The starting design was an 86-residue minibinder that lay against its target, a PH domain-containing protein from Microvirga, through helices 1 and 4. All structures and outcomes described here were computed, not measured.

Target sequence: MGLINKILGQASDLTSDQARQELDGVLLPDEPVEVAFKVVRDLFVFTDRRLILVDKQSLTGRKVEYLIIPYRAITTYSIENAGTFDMDSDLKIWISGRAEPIQKVLKSGANIRGIQAAIASAL

Starting design: DKDSKKEKIRALKLGLYILFFQYGDPDDDTDKLIDKFYDALLNGDDSYIKLFEKIIKLLKKAVKKDDKKAQEFINNVEELFKEVLA

The predicted pose of the binder on its target:
């Protein structure tokens, strides 16, 4: 885990342990978190097999939605950059068998390039 | 080494994509080389060694000489590749 952890830790907004704490039993016991990114209060967690989108829906964080996207289900993704430093980016992820994409606003402070790289690596 | 070869190869692919998107030149086709490298590595095609060297050369050209964080990242990726070869 030493060299892998150095690489994944440099790429990630959260440690594997921090991400696992946010997933509250969603992960399988043999499912390592590879990289995780924080967008305001939401998380993009990439494991060895799937993308988990964590949507915190309440002020206390007690109401949380987990959207679980196996990498095999992703057909196309797009990232629309605003072209200026204080504009948001728009991420769309198309899922096999669904007409509407999953759409997420990536606030200007988000690690957009890290998220982009993680999706590209997963496909 | 306690990590499986499969875990090392996955981390290697991810590390190369991180380096490309954060530091790479979008006009030099480095992403296409990463795909070719990964396919060759999985298929046991010895061309993966020369592909890796080409990718690293392009990434080192794109990274500024005084960016110690980026250079350390590249060094860690190179060291991980050596572990995959062993």
């Amino acid at each position: 885990m030493g060299l892998i952890n150095k690489i994944l830790g440099q790429a990630s907004d959260l440690t594997s342990d921090q991400a696992r704490q946010e997933l509250d039993g969603v992960l399988l016991p043999d499912e390592p978190v590879e990289v995780a990114f924080k967008v305001v209060r939401d998380l993009f967690v990439f494991t060895d097999r799937r993308l988990i989108l964590v949507d915190k829906q309440s002020l206390t964080g007690r109401k949380v939605e987990y959207l679980i996207i196996p990498y095999r289900a992703i057909t196309t993704y797009s990232i629309e950059n605003a072209g200026t430093f204080d504009m948001d980016s728009d991420l769309k992820i198309w899922i096999s068998g669904r007409a509407e994409p999953i759409q997420k606003v990536l606030k200007s402070g988000a690690n957009i390039r890290g998220i982009q790289a993680a999706i590209a690596s997963a496909l | 080494d306690k990590d499986s070869k499969k875990e090392k190869i996955r981390a290697l692919k991810l590390g190369l994509y991180i380096l490309f998107f954060q530091y790479g030149d979008p006009d030099d086709d480095t992403d296409k080389l990463i795909d070719k490298f990964y396919d060759a590595l999985l298929n046991g095609d010895d061309s993966y060694i020369k592909l890796f060297e080409k990718i690293i050369k392009l990434l080192k050209k794109a990274v500024k000489k005084d960016d110690k964080k980026a250079q350390e990242f590249i060094n860690n990726v190179e060291e991980l590749f050596k572990e995959v070869l062993a």

Binder helix 1 ran from the target's I4, past its acidic E34 and D48, and along an alanine-rich helical stretch from R113 to S121. Helix 4 covered L3, I7 and Q10 near the target's N terminus. Each variant was made from, and compared with, the best binder so far, called the template.

## Variant 1: D3 and N76

The mutations were D to Y at position 3, a loop residue touching target I4, and N to R at position 76, which met target L3 and I7. The variant scored below the template. Y3 gained a hydrogen bond to target N5, and R76 one to Q10, but the arginine left I7 for K6, possibly bringing like charges too close.

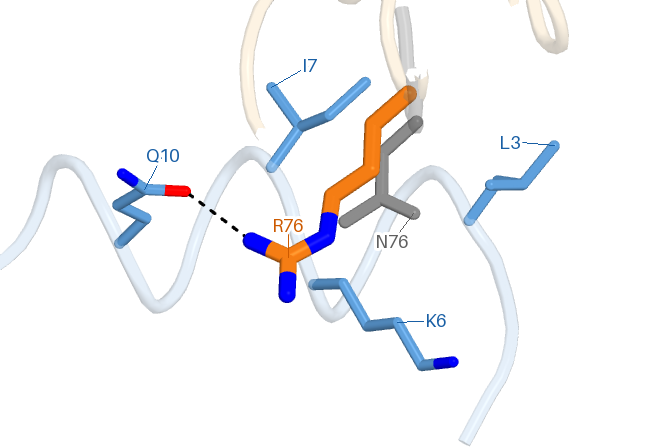
N to R at position 76 (old side chain gray, new orange), with target L3, K6, I7 and Q10 in blue. In every panel, a dashed line is a polar contact in that particular model; a bond that most other predictions lack is treated as absent in the text.

## Variant 2: E72

Mutating E to D at position 72 shortened a helix 4 residue that had no persistent target contact. The predicted effect was positive, and this became the template. D72 also lacked a stable partner, so the contacts did not explain the gain.

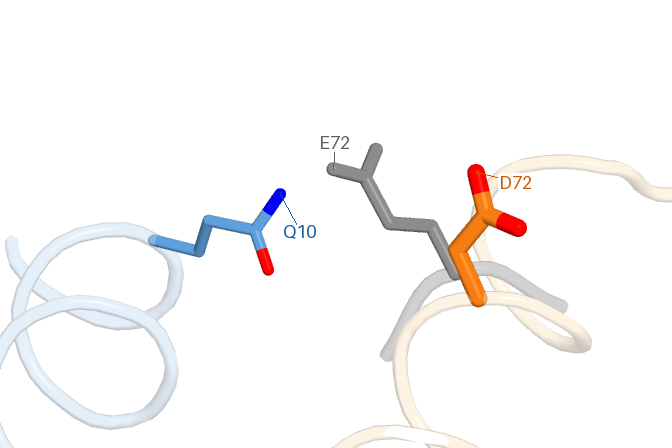
E to D at position 72, with target Q10.

## Variant 3: E79 and E83

E to L at position 79 and E to M at position 83 replaced helix 4 glutamates resting against target L3. Together they scored below the template. L79 kept that contact while M83 only grazed L3, suggesting that the added hydrophobic surface found little to bury against.

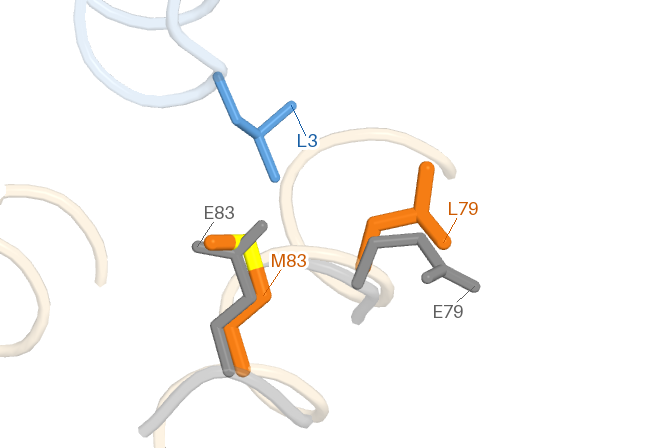
E to L at position 79 and E to M at position 83, with target L3.

## Variant 4: E7, L14 and N76

This variant combined E to D at position 7, L to F at position 14 and N to D at position 76. On the target, E7 had brushed I4, L14 had sat among L8, V35, A118 and S121, and N76 had touched L3, K6 and I7. The predicted effect was strongly negative. F14 additionally reached target A11 and A117, D76 traded I7 for a salt bridge to K6, and binder R10 lost its hydrogen bond to target D48. The ring may have crowded its site.

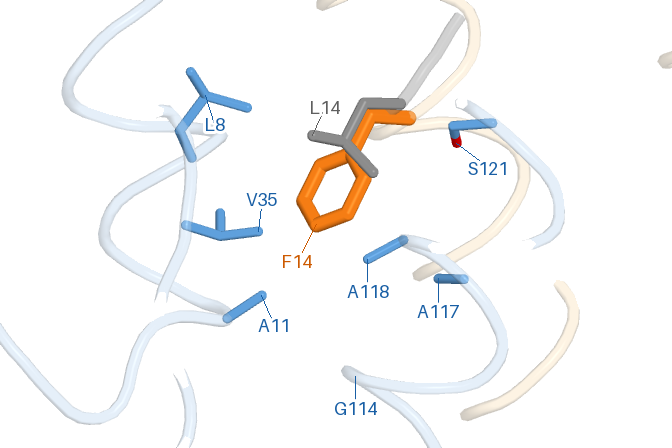
L to F at position 14, with target L8, A11, V35, A117, A118 and S121.

## Variant 5: R10, K13 and L80

Binder R10 had formed a salt bridge with target E34 and a hydrogen bond to the D48 backbone, K13 had bonded to the S121 backbone, and L80 had covered L3 and I7. With R to E at position 10, K to A at position 13 and L to V at position 80, the design scored far below the template. It could not be placed reliably, though repulsion between E10 and the target's acids was a plausible contributor.

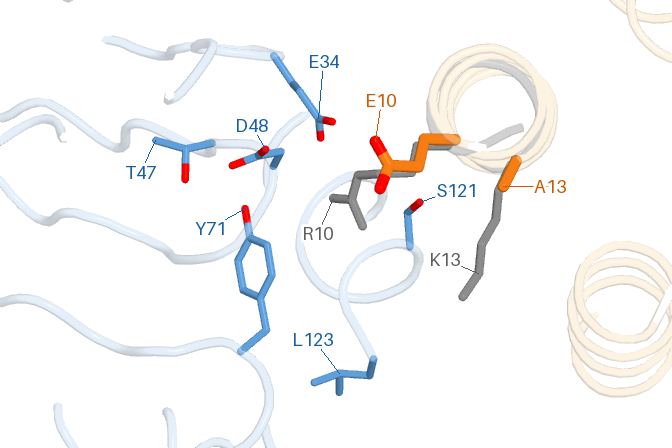
R to E at position 10 and K to A at position 13, overlaid on the template's pose, with target E34, D48 and S121.

## Variant 6: K8

K to M at position 8 removed a charge from a helix 1 residue touching target I4. Its predicted effect was negative. M8 reached target M1 as well, but binder L14 and L80 lost target L8 and L3, respectively, perhaps outweighing that peripheral gain.

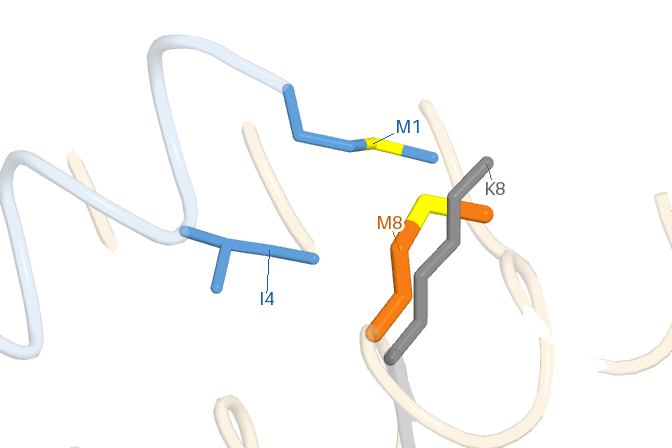
K to M at position 8, with target M1 and I4.

## Variant 7: L14 and F21

L to R at position 14 altered the leucine beside target V35 and A118, and F to V at position 21 replaced a ring spanning target R113, Q116, A117 and A120. The pair scored far below the template. R14 found polar partners, including target E34 and Y71, but left V35, while V21 lost Q116 and A120. The new bonds apparently could not replace the nonpolar contact.

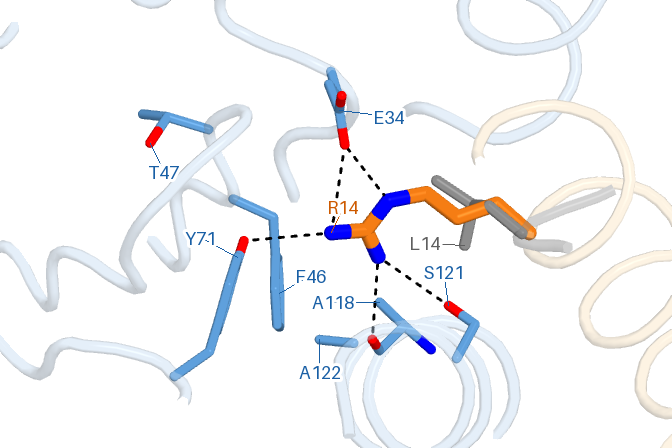
L to R at position 14, with target E34, Y71, A118 and S121.

## Variant 8: K8, L14 and V77

K to Q at position 8, beside target I4, came with L to I at position 14, in the site around target V35, and V to A at position 77, which skimmed target I7. The predicted effect was negative. Q8 and A77 kept their partners, but I14 touched only target L8 and E34. Branching close to the backbone may have spoiled the fit.

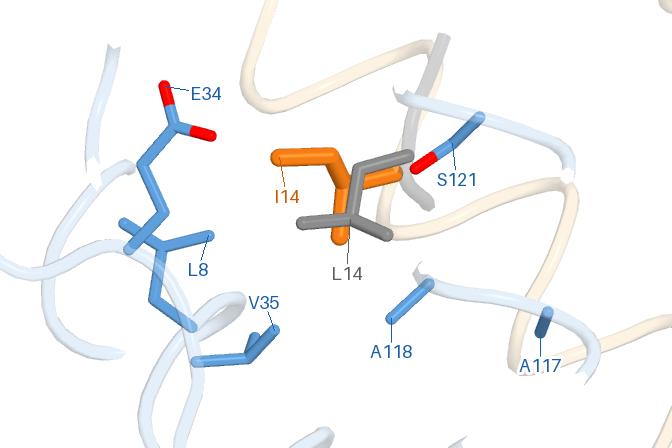
L to I at position 14, with target L8, E34, V35, A118 and S121.

## Variant 9: R10 and F73

R to K at position 10 changed the partner of target E34 and D48, and F to Y at position 73 added a hydroxyl to the ring against target I7 and Q10. The result scored far below the template. K10 kept the polar bonds but no longer lay against D48, Y73 bonded to the I7 backbone, and binder L14 lost target L8. Either arginine's shape or the cost of burying a hydroxyl could have mattered.

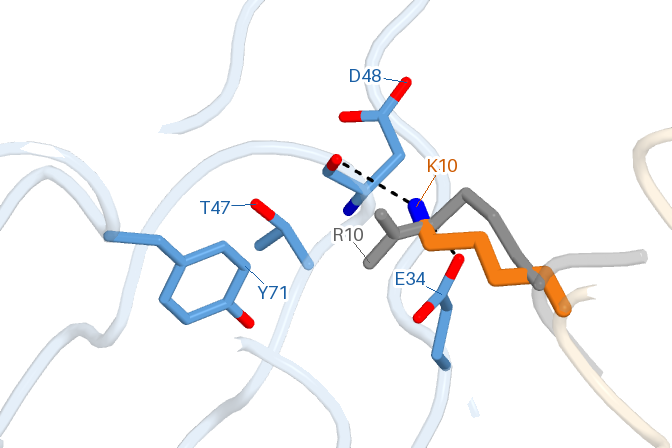
R to K at position 10, with target E34, T47, D48 and Y71.

## Variant 10: Y17

Y to F at position 17 removed the hydroxyl from a helix 1 ring lying across target A117, A120 and S121. The predicted effect was large and negative. No dependable binding arrangement emerged, leaving no contacts to explain the drop.

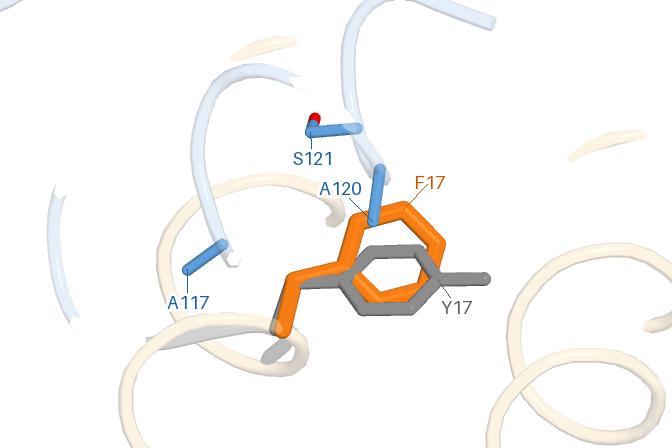
Y to F at position 17, overlaid on the template's pose, with target A117, A120 and S121.

## Variant 11: G15 and V77

G to Y at position 15 and V to P at position 77 replaced residues that only brushed target I7. This design scored far below the template, and its placement was uncertain. Tyrosine may have lacked room, or proline may have disrupted helix 4.

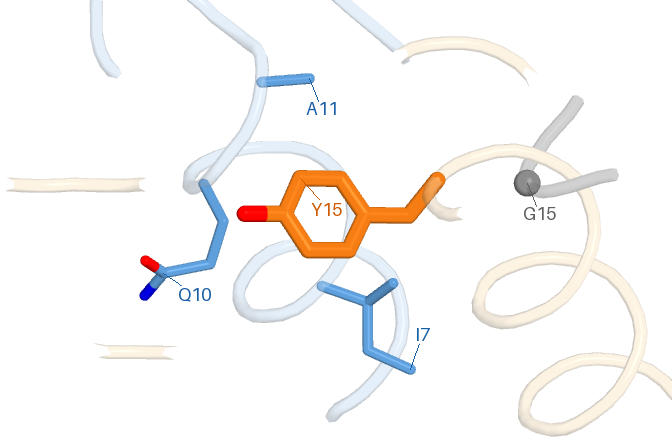
G to Y at position 15, with target I7, Q10 and A11.

## Variant 12: F21 and D35

F to Y at position 21 modified the ring over target R113, Q116, A117 and A120, while D to R at position 35 reversed a helix 2 charge with no regular target partner. Scoring above the template, the variant replaced it. Y21 kept those contacts and added a backbone hydrogen bond with R113, and R35 bonded to the target backbone at A120 and L123. Arginine suits the exposed carbonyls at a helix end, which may have helped, although neither mutation was tested alone.

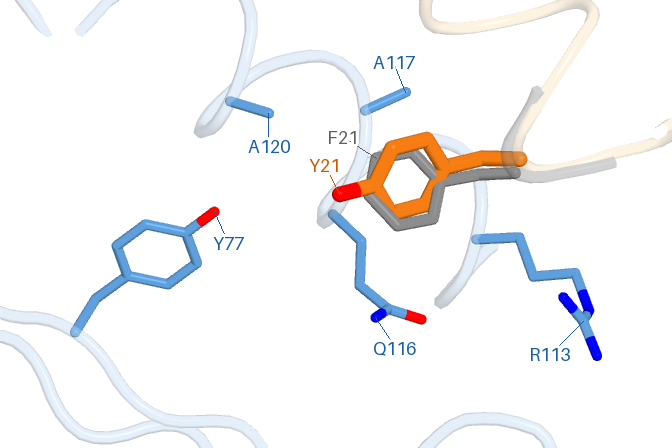
F to Y at position 21, with target R113, Q116, A117 and A120.

## Variant 13: F73

In the new template, binder F73 touched target L8 and G9. Mutating F to L at position 73 had a roughly neutral predicted effect and was not carried forward. The binder shifted and L73 met target I7 and Q10, suggesting that an aromatic ring was dispensable here.

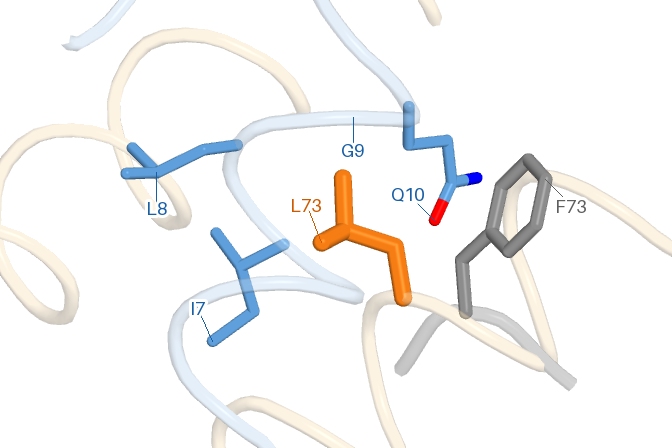
F to L at position 73, with target I7, L8, G9 and Q10.

## Variant 14: K5, E7 and I18

Helix 1 received K to R at position 5, E to A at position 7 and I to T at position 18. K5 had no lasting contact, E7 had grazed target L3 and P32, and I18 had met target I4, L8 and A117. The predicted effect was positive, and all three entered the template. R5 stayed free, A7 skimmed target I4 and T18 settled against target A11. The binder shifted, bringing its K8 and A11 onto I4; the smaller threonine may have allowed this reseating.

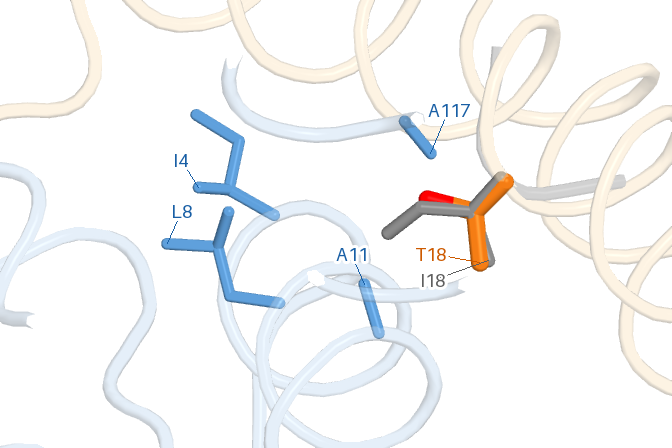
I to T at position 18, with target I4, L8, A11 and A117.

## Variant 15: F73 and N76

F to V at position 73 shrank the residue now against target I7 and Q10, and N to Q at position 76 lengthened one that touched L3 and I7 and bonded to Q10. The variant scored below the template. V73 lost I7, Q76 lost the Q10 bond, and binder L14 left target V35 and A118, so both helices probably fitted less well.

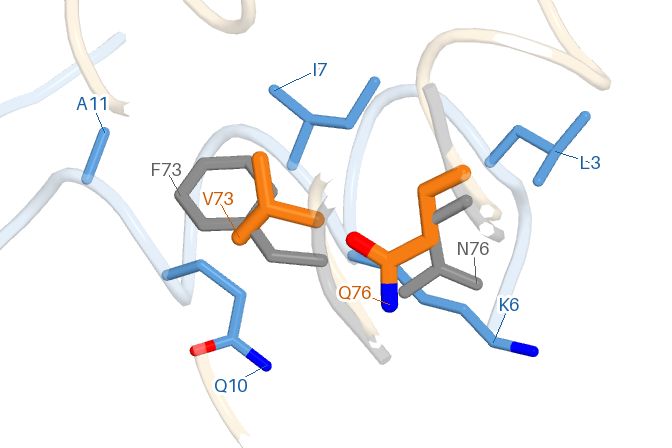
F to V at position 73 and N to Q at position 76, with target L3, K6, I7 and Q10.

## Variant 16: Y17

Y to F at position 17 recurred, with the tyrosine still over target A117, A120 and S121. This time the variant scored about level with the template, which was retained. F17 preserved those contacts. The intervening mutations may have steadied the interface enough to make the hydroxyl unnecessary.

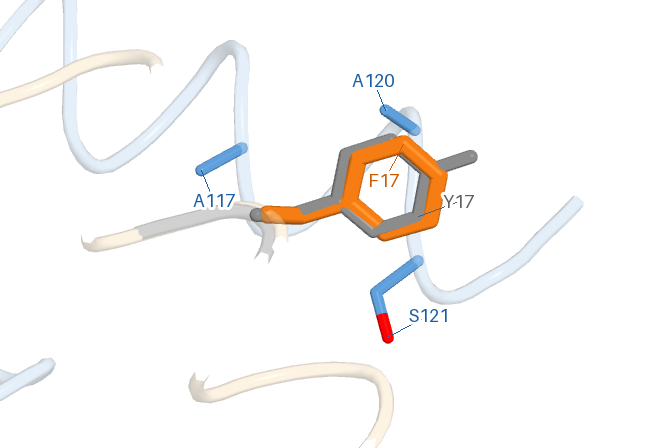
Y to F at position 17, with target A117, A120 and S121.

## The resulting design

Variant 14 was the best overall, scoring far above the start with a confidently predicted interface. It carried R5, A7, T18, Y21, R35 and D72.

Final sequence: DKDSRKAKIRALKLGLYTLFYQYGDPDDDTDKLIRKFYDALLNGDDSYIKLFEKIIKLLKKAVKKDDKKAQDFINNVEELFKEVLA

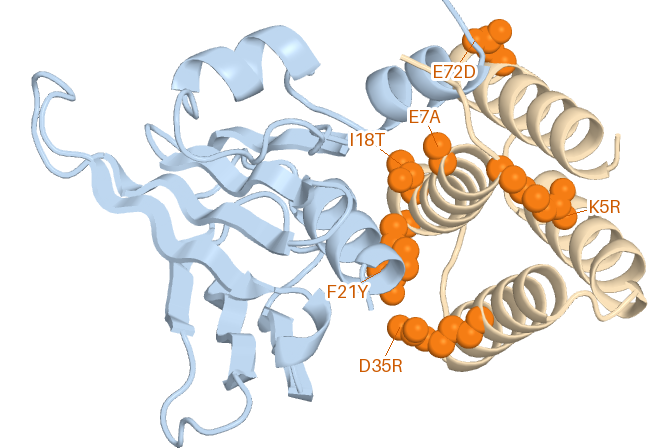
The final complex, with the target pale blue, the binder pale orange and the mutated side chains as orange spheres.

On helix 1, the predictions favored arginine at position 10 against target E34 and D48, leucine at 14 beside V35 and A118, and aromatic rings at 17 and 21 over the alanine-rich helix, with tyrosine the safer choice at 17. The favored design also placed T18 against target A11, and K13 and R35 against the target's C-terminal backbone. On helix 4, it used a large hydrophobic residue at 73, asparagine at 76 and leucine at 80 to cover target L3, I7 and Q10, with aspartate at 72 bonding to Q10.

The predictions disfavored methionine at 8 and hydrophobic replacements at 79 and 83. They also went against variants that replaced R10, L14 or N76, put valine at 21 or 73, or introduced bulk at 15 with proline at 77, although those warnings rested on combined mutations.